The target is a TNase-like domain-containing protein from Hyphomicrobiales.

Target sequence: MRVRSLTLAGIAALLPLALLQGAKADSRETLLKMIAGPVAATVVRIVDGDTVVVVAQPWPDQSVHVAVRLRGIDTPELRSTCPSFKRAAKQAKLALAEAISPGDRVELRNIAGGKFYGRVVADLSRNDENLGDMLVDQGLAVRYDGGRRMRPPCPASS

Starting nanobody, numbered sequentially along the chain: QVQLQESGGGLVQAGGSLRLSCAASGTTIGRYNNGWYRQAPGKQREWVAGIEISGNTEYADFVKGRFTISRDNAKNTVFLQMNSLKPEDTAVYYCNRWVPGLGVSNSPWGKGTQVTVSS

Predicted starting complex, target first:
Amino acid sequence: MRVRSLTLAGIAALLPLALLQGAKADSRETLLKMIAGPVAATVVRIVDGDTVVVVAQPWPDQSVHVAVRLRGIDTPELRSTCPSFKRAAKQAKLALAEAISPGDRVELRNIAGGKFYGRVVADLSRNDENLGDMLVDQGLAVRYDGGRRMRPPCPASS
Amino acid sequence: QVQLQESGGGLVQAGGSLRLSCAASGTTIGRYNNGWYRQAPGKQREWVAGIEISGNTEYADFVKGRFTISRDNAKNTVFLQMNSLKPEDTAVYYCNRWVPGLGVSNSPWGKGTQVTVSS
Repeated sequence: MRVRSLTLAGIAALLPLALLQGAKADSRETLLKMIAGPVAATVVRIVDGDTVVVVAQPWPDQSVHVAVRLRGIDTPELRSTCPSFKRAAKQAKLALAEAISPGDRVELRNIAGGKFYGRVVADLSRNDENLGDMLVDQGLAVRYDGGRRMRPPCPASS
Repeated sequence: QVQLQESGGGLVQAGGSLRLSCAASGTTIGRYNNGWYRQAPGKQREWVAGIEISGNTEYADFVKGRFTISRDNAKNTVFLQMNSLKPEDTAVYYCNRWVPGLGVSNSPWGKGTQVTVSS
């Protein structure tokens, strides 16, 4: 009689395994939305301070042309009509162009889909240097993890 | 590590003046665009003034004509001269790197310096 009680505890452990399989399915669905990397890629062009077009090669004979939004940062907009904002945007883009060139080998990590097909959000590195971190360290980008951001108005020249 | 230390705050009557200092260590202040920011109790931190590497300056509308940002590269220091102070200028003032066109950064902030303007 007491030995069968230990056997019932074993059956109870199997029931948590079934619930754990449901949780694994949820975790699997979450992981399918993000790819840890590293994924090797070749630089095609620099769009602006936080966006780079690459050809990623996630496995043999598979090439994916994708725009990479640098994870966790923001840079000023190149299309701004505000002179100081445009200067800052050009500085960020130029800093990327000094760090990477078309044809350079780079790596993507922590890759998530963007709002549109052919766009991803990822950590982008060259020679083990995270390019987003480089821009923040140079004072050309700010840390930004999503959410609402306030755009400052264009200040009048003094 | 890069550290920015704000100083020069205090209590002043309306119409008075203060000069804030932002001393840098572990970096060269002239390598970056620099800004002053402020945060009043219960409000979000907001940009006040900025100085570009080139020396160009820009000001928020609510301080234009009253505040002057400057930089002394030999002292590795950025200043904010605050004239014609108003009670609504009461806040903790911070310096940090400044990226024109972007809002307040999530990057590390110093302790700031308290400015209190009495009526």

Every structure and effect described here is a computer prediction, not a measurement.

Q: In the nanobody's CDR2, isoleucine replaces Asn56, which grazes the target's Arg87. In CDR3, we change valine 104 to glycine and asparagine 106 to serine. Val104 has no steady contact, while Asn106 rests on the target's Arg143. Do these mutations compromise binding?

A: No, they are predicted to strengthen it, and this becomes the working design. Ser106 lies against the target's Val136 and Gly139. The binder's Gly103 and Lys64 gain hydrogen bonds, though Thr57 loses one. Smaller side chains may let CDR3 settle, but no single mutation can take the credit.

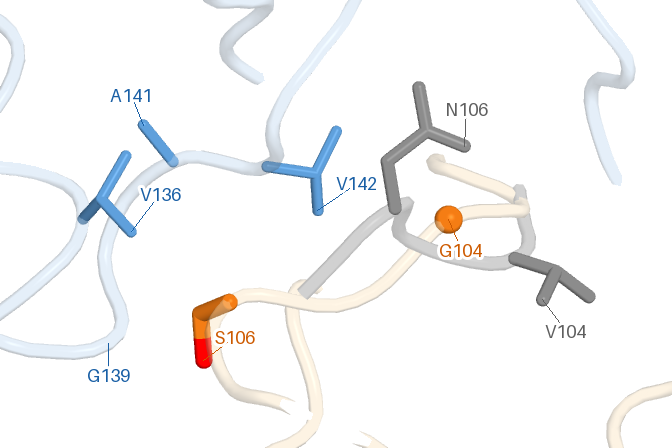
Asparagine 106 to serine and valine 104 to glycine near target Val136, Gly139 and Val142, with old side chains gray, new ones orange and target residues blue. Throughout, dashed lines are the polar contacts of just the one model drawn; the discussion ignores those that don't recur across predictions.

Q: Take glutamate 52 to tyrosine in CDR2, with leucine 102 to isoleucine and serine 106 to tryptophan. Glu52 forms a salt bridge with the target's Arg87, and Leu102 nestles against its Asp74, Thr75, Pro76 and Val142. How does this variant compare with the working design?

A: It falls far short in the prediction, with no reliable placement on the target. Losing the charge pair or crowding position 106 could be responsible.

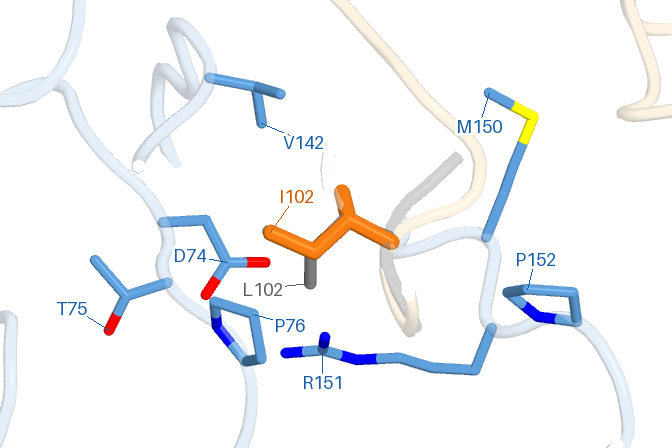
Leucine 102 to isoleucine beside target Asp74, Thr75, Pro76 and Val142.

Q: Consider asparagine 33 to glutamine in CDR1, with arginine 97 to leucine and glycine 103 to methionine in CDR3. The original residues hydrogen-bond, respectively, to the target's Gln91 and the backbones of its Asp137 and Met150. Is stronger binding likely?

A: No, predicted binding is much weaker. The nanobody shifts and all three bonds disappear. Met103 reaches the target's Pro152, but that packing apparently cannot replace the polar anchors.

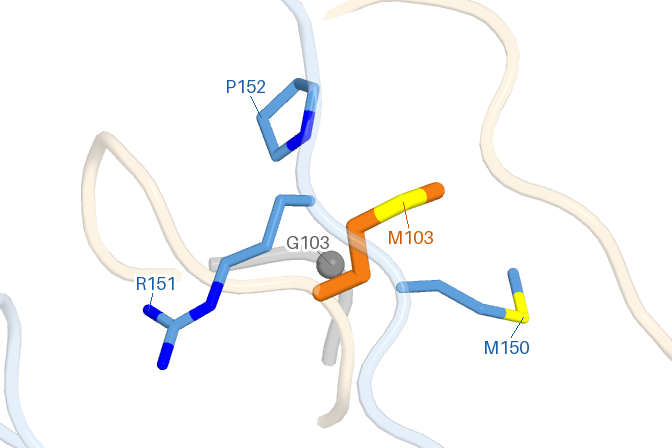
Glycine 103 to methionine near target Met150, Arg151 and Pro152.

Q: Tyr32 in CDR1 leans on the target's Gln138, and Ser105 in CDR3 brushes its Val142 and Arg143. Tell me whether tyrosine 32 to aspartate, with serine 105 to glutamine, compromises binding.

A: Yes, the modelled binding suffers. Asp32 hardly reaches Gln138 and Gln105 adds no contact, so losing the ring's broad surface is the likelier cause.

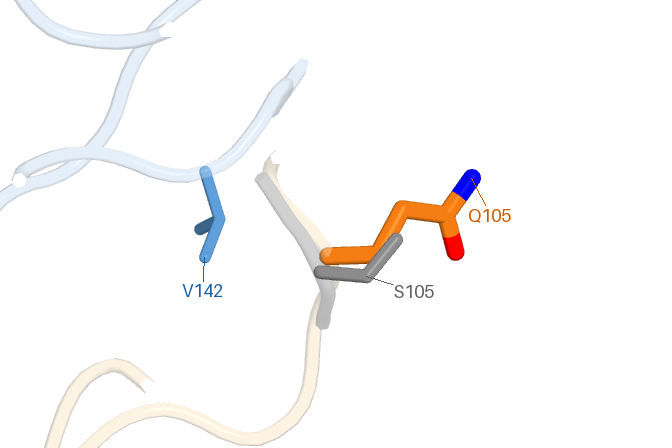
Serine 105 to glutamine beside target Val142.

Q: Val99 in CDR3 sits against the target's Pro76, Leu140, Ala141 and Val142, sharing that patch with the binder's Leu102. How do valine 99 to methionine, leucine 102 to methionine and serine 105 to isoleucine compare with the working design?

A: Computed affinity falls far below it. Met99 trades the target's Ala141 for Gly139, Met102 extends to its Arg151, and the binder's Ser106 leaves Gly139. The patch may prefer compact side chains to long, flexible ones.

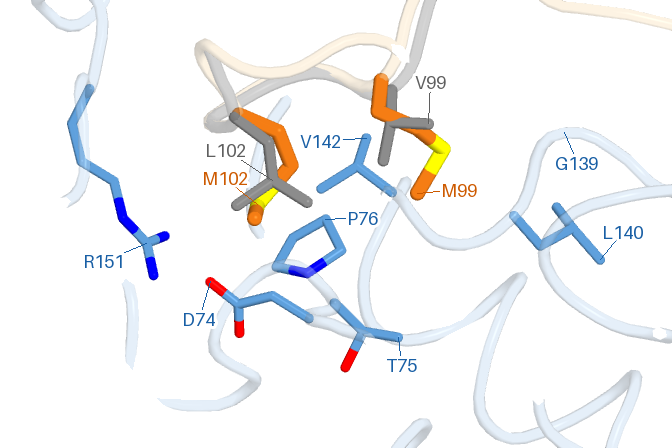
Valine 99 and leucine 102 to methionine around target Pro76, Leu140 and Val142.

Q: In CDR2, Ile56 skims the target's Arg87, while Glu58 hydrogen-bonds to its Ser84 and lies on its Pro155. Are isoleucine 56 to tryptophan and glutamate 58 to valine likely to strengthen binding?

A: No, they probably weaken it greatly. Val58 keeps Pro155 but cannot bond to Ser84, Trp56 only grazes the target's Ser158, and the binder's Lys64 loses its bond. The large ring seems to find little to rest on.

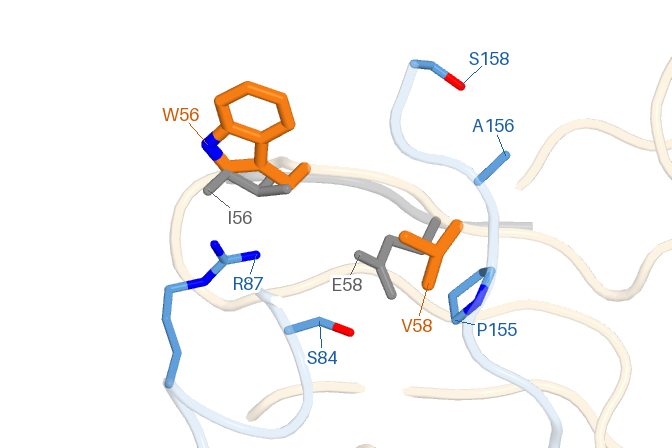
Glutamate 58 to valine and isoleucine 56 to tryptophan near target Ser84, Arg87, Pro155 and Ser158.

Q: Now take glutamate 58 to asparagine, again at the target's Ser84 and Pro155, with asparagine 34 to isoleucine, at a CDR1 position lacking steady contact. Is binding compromised?

A: It is predicted to improve, and both mutations join the working design. Asn58 packs against the target's Pro155 and Ser157. The binder's Thr57 bonds twice to the target's Ser158, and Arg97 adds a bond to the backbone of the target's Val136. The Ser84 and Lys64 bonds vanish, so neither appears essential. A shorter polar residue may seat CDR2 better, though Ile34, still out of contact, could help indirectly.

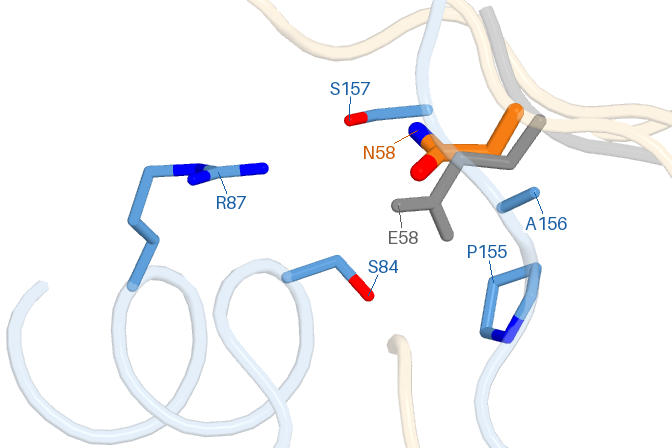
Glutamate 58 to asparagine near target Ser84, Pro155 and Ser157.

Q: The binder's Tyr32, Arg97 and Val99 together cover the target from Val136 to Val142. How do tyrosine 32 to glutamate, arginine 97 to tyrosine and valine 99 to isoleucine compare with the working design?

A: They fall far short in modelled affinity. Glu32 and Tyr97 find no steady partners, and Ile99 slips off the target's Val142. Tyrosine presumably cannot imitate arginine's hydrogen bonds to backbone carbonyls.

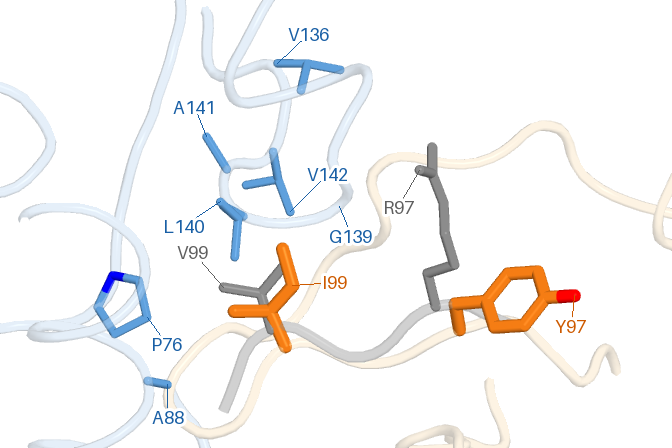
Valine 99 to isoleucine and arginine 97 to tyrosine near target Pro76, Val136, Gly139 and Val142.

Q: Try tyrosine 32 to glutamine, isoleucine 53 to valine and asparagine 58 to histidine. The originals touch, in turn, the target's Gln138, Gln91 (lightly), and Pro155 and Ser157. Is binding likely to strengthen?

A: No, a large loss is predicted. Gln32 and Val53 lose contact, His58 meets the target's Phe85 and Pro155, and the binder's Asn33 loses its hydrogen bond. CDR1 seems to lose its hold.

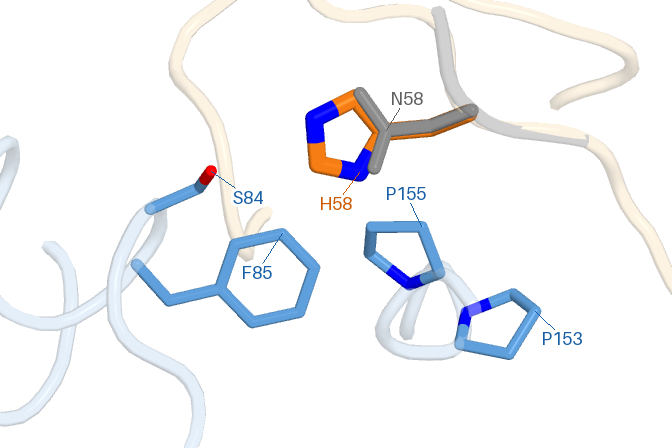
Asparagine 58 to histidine near target Phe85 and Pro155.

Q: Asn58 rests on the target's Pro155 and Ser157, and Gly103 now just brushes its Met150 and Pro152. Do asparagine 58 to arginine and glycine 103 to glutamate compromise binding?

A: No, predicted binding is about the same, and the working design stays. Arg58 keeps its packing but nears the target's similarly charged Arg87, and the binder's Thr57 loses both bonds. Glu103 packing on the target's Met150 may compensate.

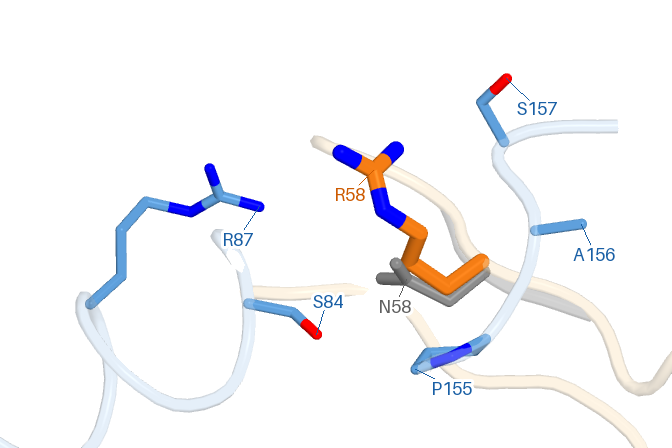
Asparagine 58 to arginine near target Arg87, Pro155 and Ser157.

Q: Asn33 bonds to the target's Gln91, and Ile56 now rests on its Arg87. How do asparagine 33 to aspartate and isoleucine 56 to arginine compare with the working design?

A: The variant is computed to be far weaker. The nanobody shifts, Asp33 loses contact, Arg56 moves to the target's Pro155 and Ser158, and Glu52's salt bridge breaks. Repulsion between Arg56 and the target's Arg87 could contribute.

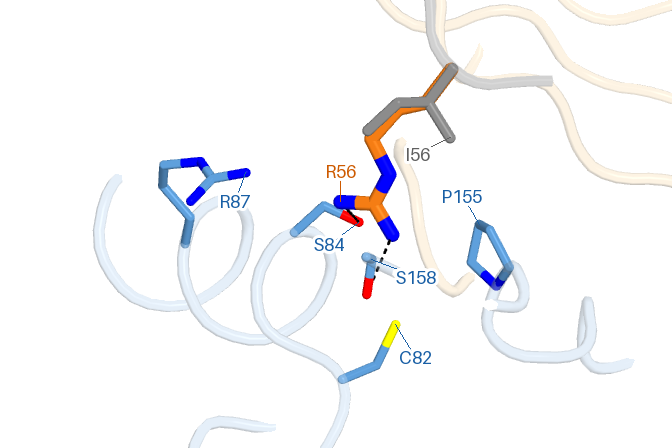
Isoleucine 56 to arginine near target Arg87, Pro155 and Ser158.

Q: Are asparagine 58 to glutamine, leucine 102 to glutamate and serine 105 to leucine likely to strengthen binding? The originals lie by the target's Pro155 and Ser157, Asp74 to Pro76, and Val142, respectively.

A: No, they probably weaken it. Gln58 loses Ser157, and Leu105 adds nothing. Glu102 pairs with the target's Arg151 but also approaches its negative Asp74, which may outweigh the gain.

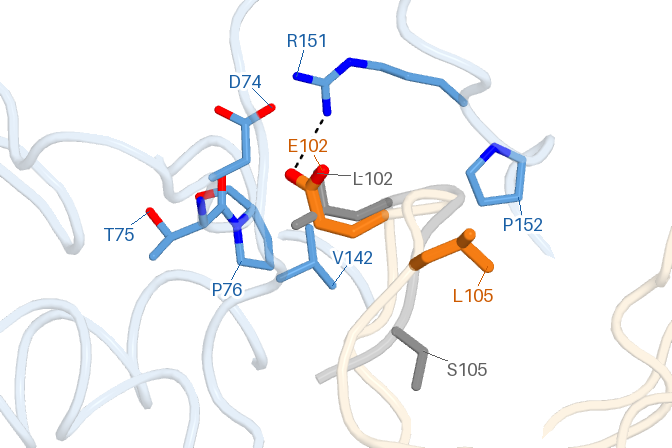
Leucine 102 to glutamate and serine 105 to leucine near target Asp74, Val142 and Arg151.

Q: Leu102 sits by the target's Asp74, and Gly104 grazes its Val142. Tell me whether leucine 102 to lysine, with glycine 104 to valine, compromises binding.

A: Predicted binding is essentially intact, and the working design stays. Lys102 keeps the packing and pairs with Asp74, but nears the target's positive Arg149. Val104 still only grazes Val142. Attraction and repulsion may roughly cancel.

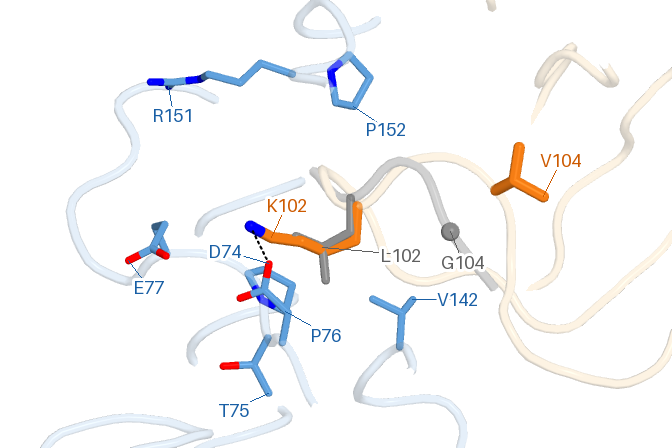
Leucine 102 to lysine and glycine 104 to valine near target Asp74, Pro76 and Val142.

Q: Ile53 in CDR2 skims the target's Gln91, while Val99 and Leu102 share its Pro76 and Val142. How do isoleucine 53 to leucine, valine 99 to isoleucine and leucine 102 to phenylalanine compare with the working design?

A: They fall short in predicted affinity. All three gain contact, yet the binder's Ser106 leaves the target's Val136 and Gly139. Extra bulk may displace the rest of CDR3.

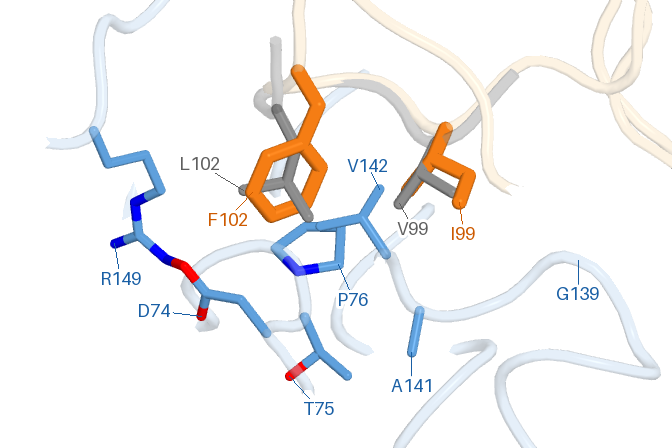
Leucine 102 to phenylalanine and valine 99 to isoleucine near target Pro76, Val142 and Arg149.

Q: Pro100 in CDR3 fits against the target's helical Ser84, Phe85 and Ala88, Leu102 against its Pro76, and Ser106 against its Val136. Are proline 100 to glutamate, leucine 102 to serine and serine 106 to threonine likely to strengthen binding?

A: No, the prediction is far worse, with no dependable bound arrangement. Removing two nonpolar contacts, along with proline's rigidity, plausibly unseats the loop.

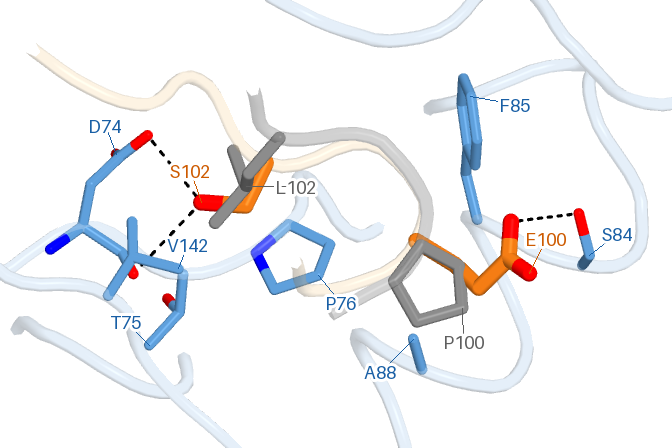
Leucine 102 to serine and proline 100 to glutamate near target Pro76, Phe85 and Ala88.

The best design overall carries Ile34, Ile56, Asn58, Gly104 and Ser106. Its interface is modelled confidently, and it is predicted to bind far better than the start.

Final sequence: QVQLQESGGGLVQAGGSLRLSCAASGTTIGRYNIGWYRQAPGKQREWVAGIEISGITNYADFVKGRFTISRDNAKNTVFLQMNSLKPEDTAVYYCNRWVPGLGGSSSPWGKGTQVTVSS

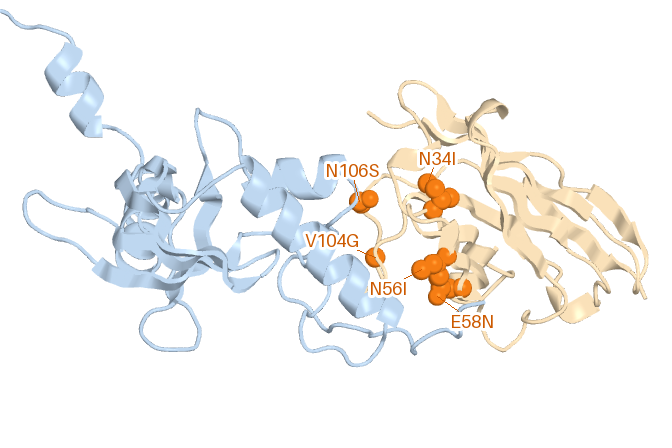
The final complex, with the target pale blue, the binder pale orange and side chains that differ from the start as orange spheres.

Because mutations come in groups, each preference is an inference. The predictions favor a compact, nonpolar CDR3 core: Val99 and Leu102 on the target's Pro76 and Val142, Pro100 on its Phe85 and Ala88, and a small Ser106 by its Val136. They favor polar anchors around that core, with Arg97 on the backbone of the target's Val136 and Asp137, Asn33 on its Gln91, Glu52 on its Arg87 and Thr57 on its Ser158. Packing from Tyr32 on the target's Gln138, Ile56 on its Arg87, and Trp47 and Asn58 on its Pro155 completes the interface. The predictions tolerate lysine at binder position 102 and arginine at 58, but disfavor variants that enlarge 99 or 106, remove Tyr32's ring, put acid or arginine at 102 or 56 respectively, or replace the polar anchors.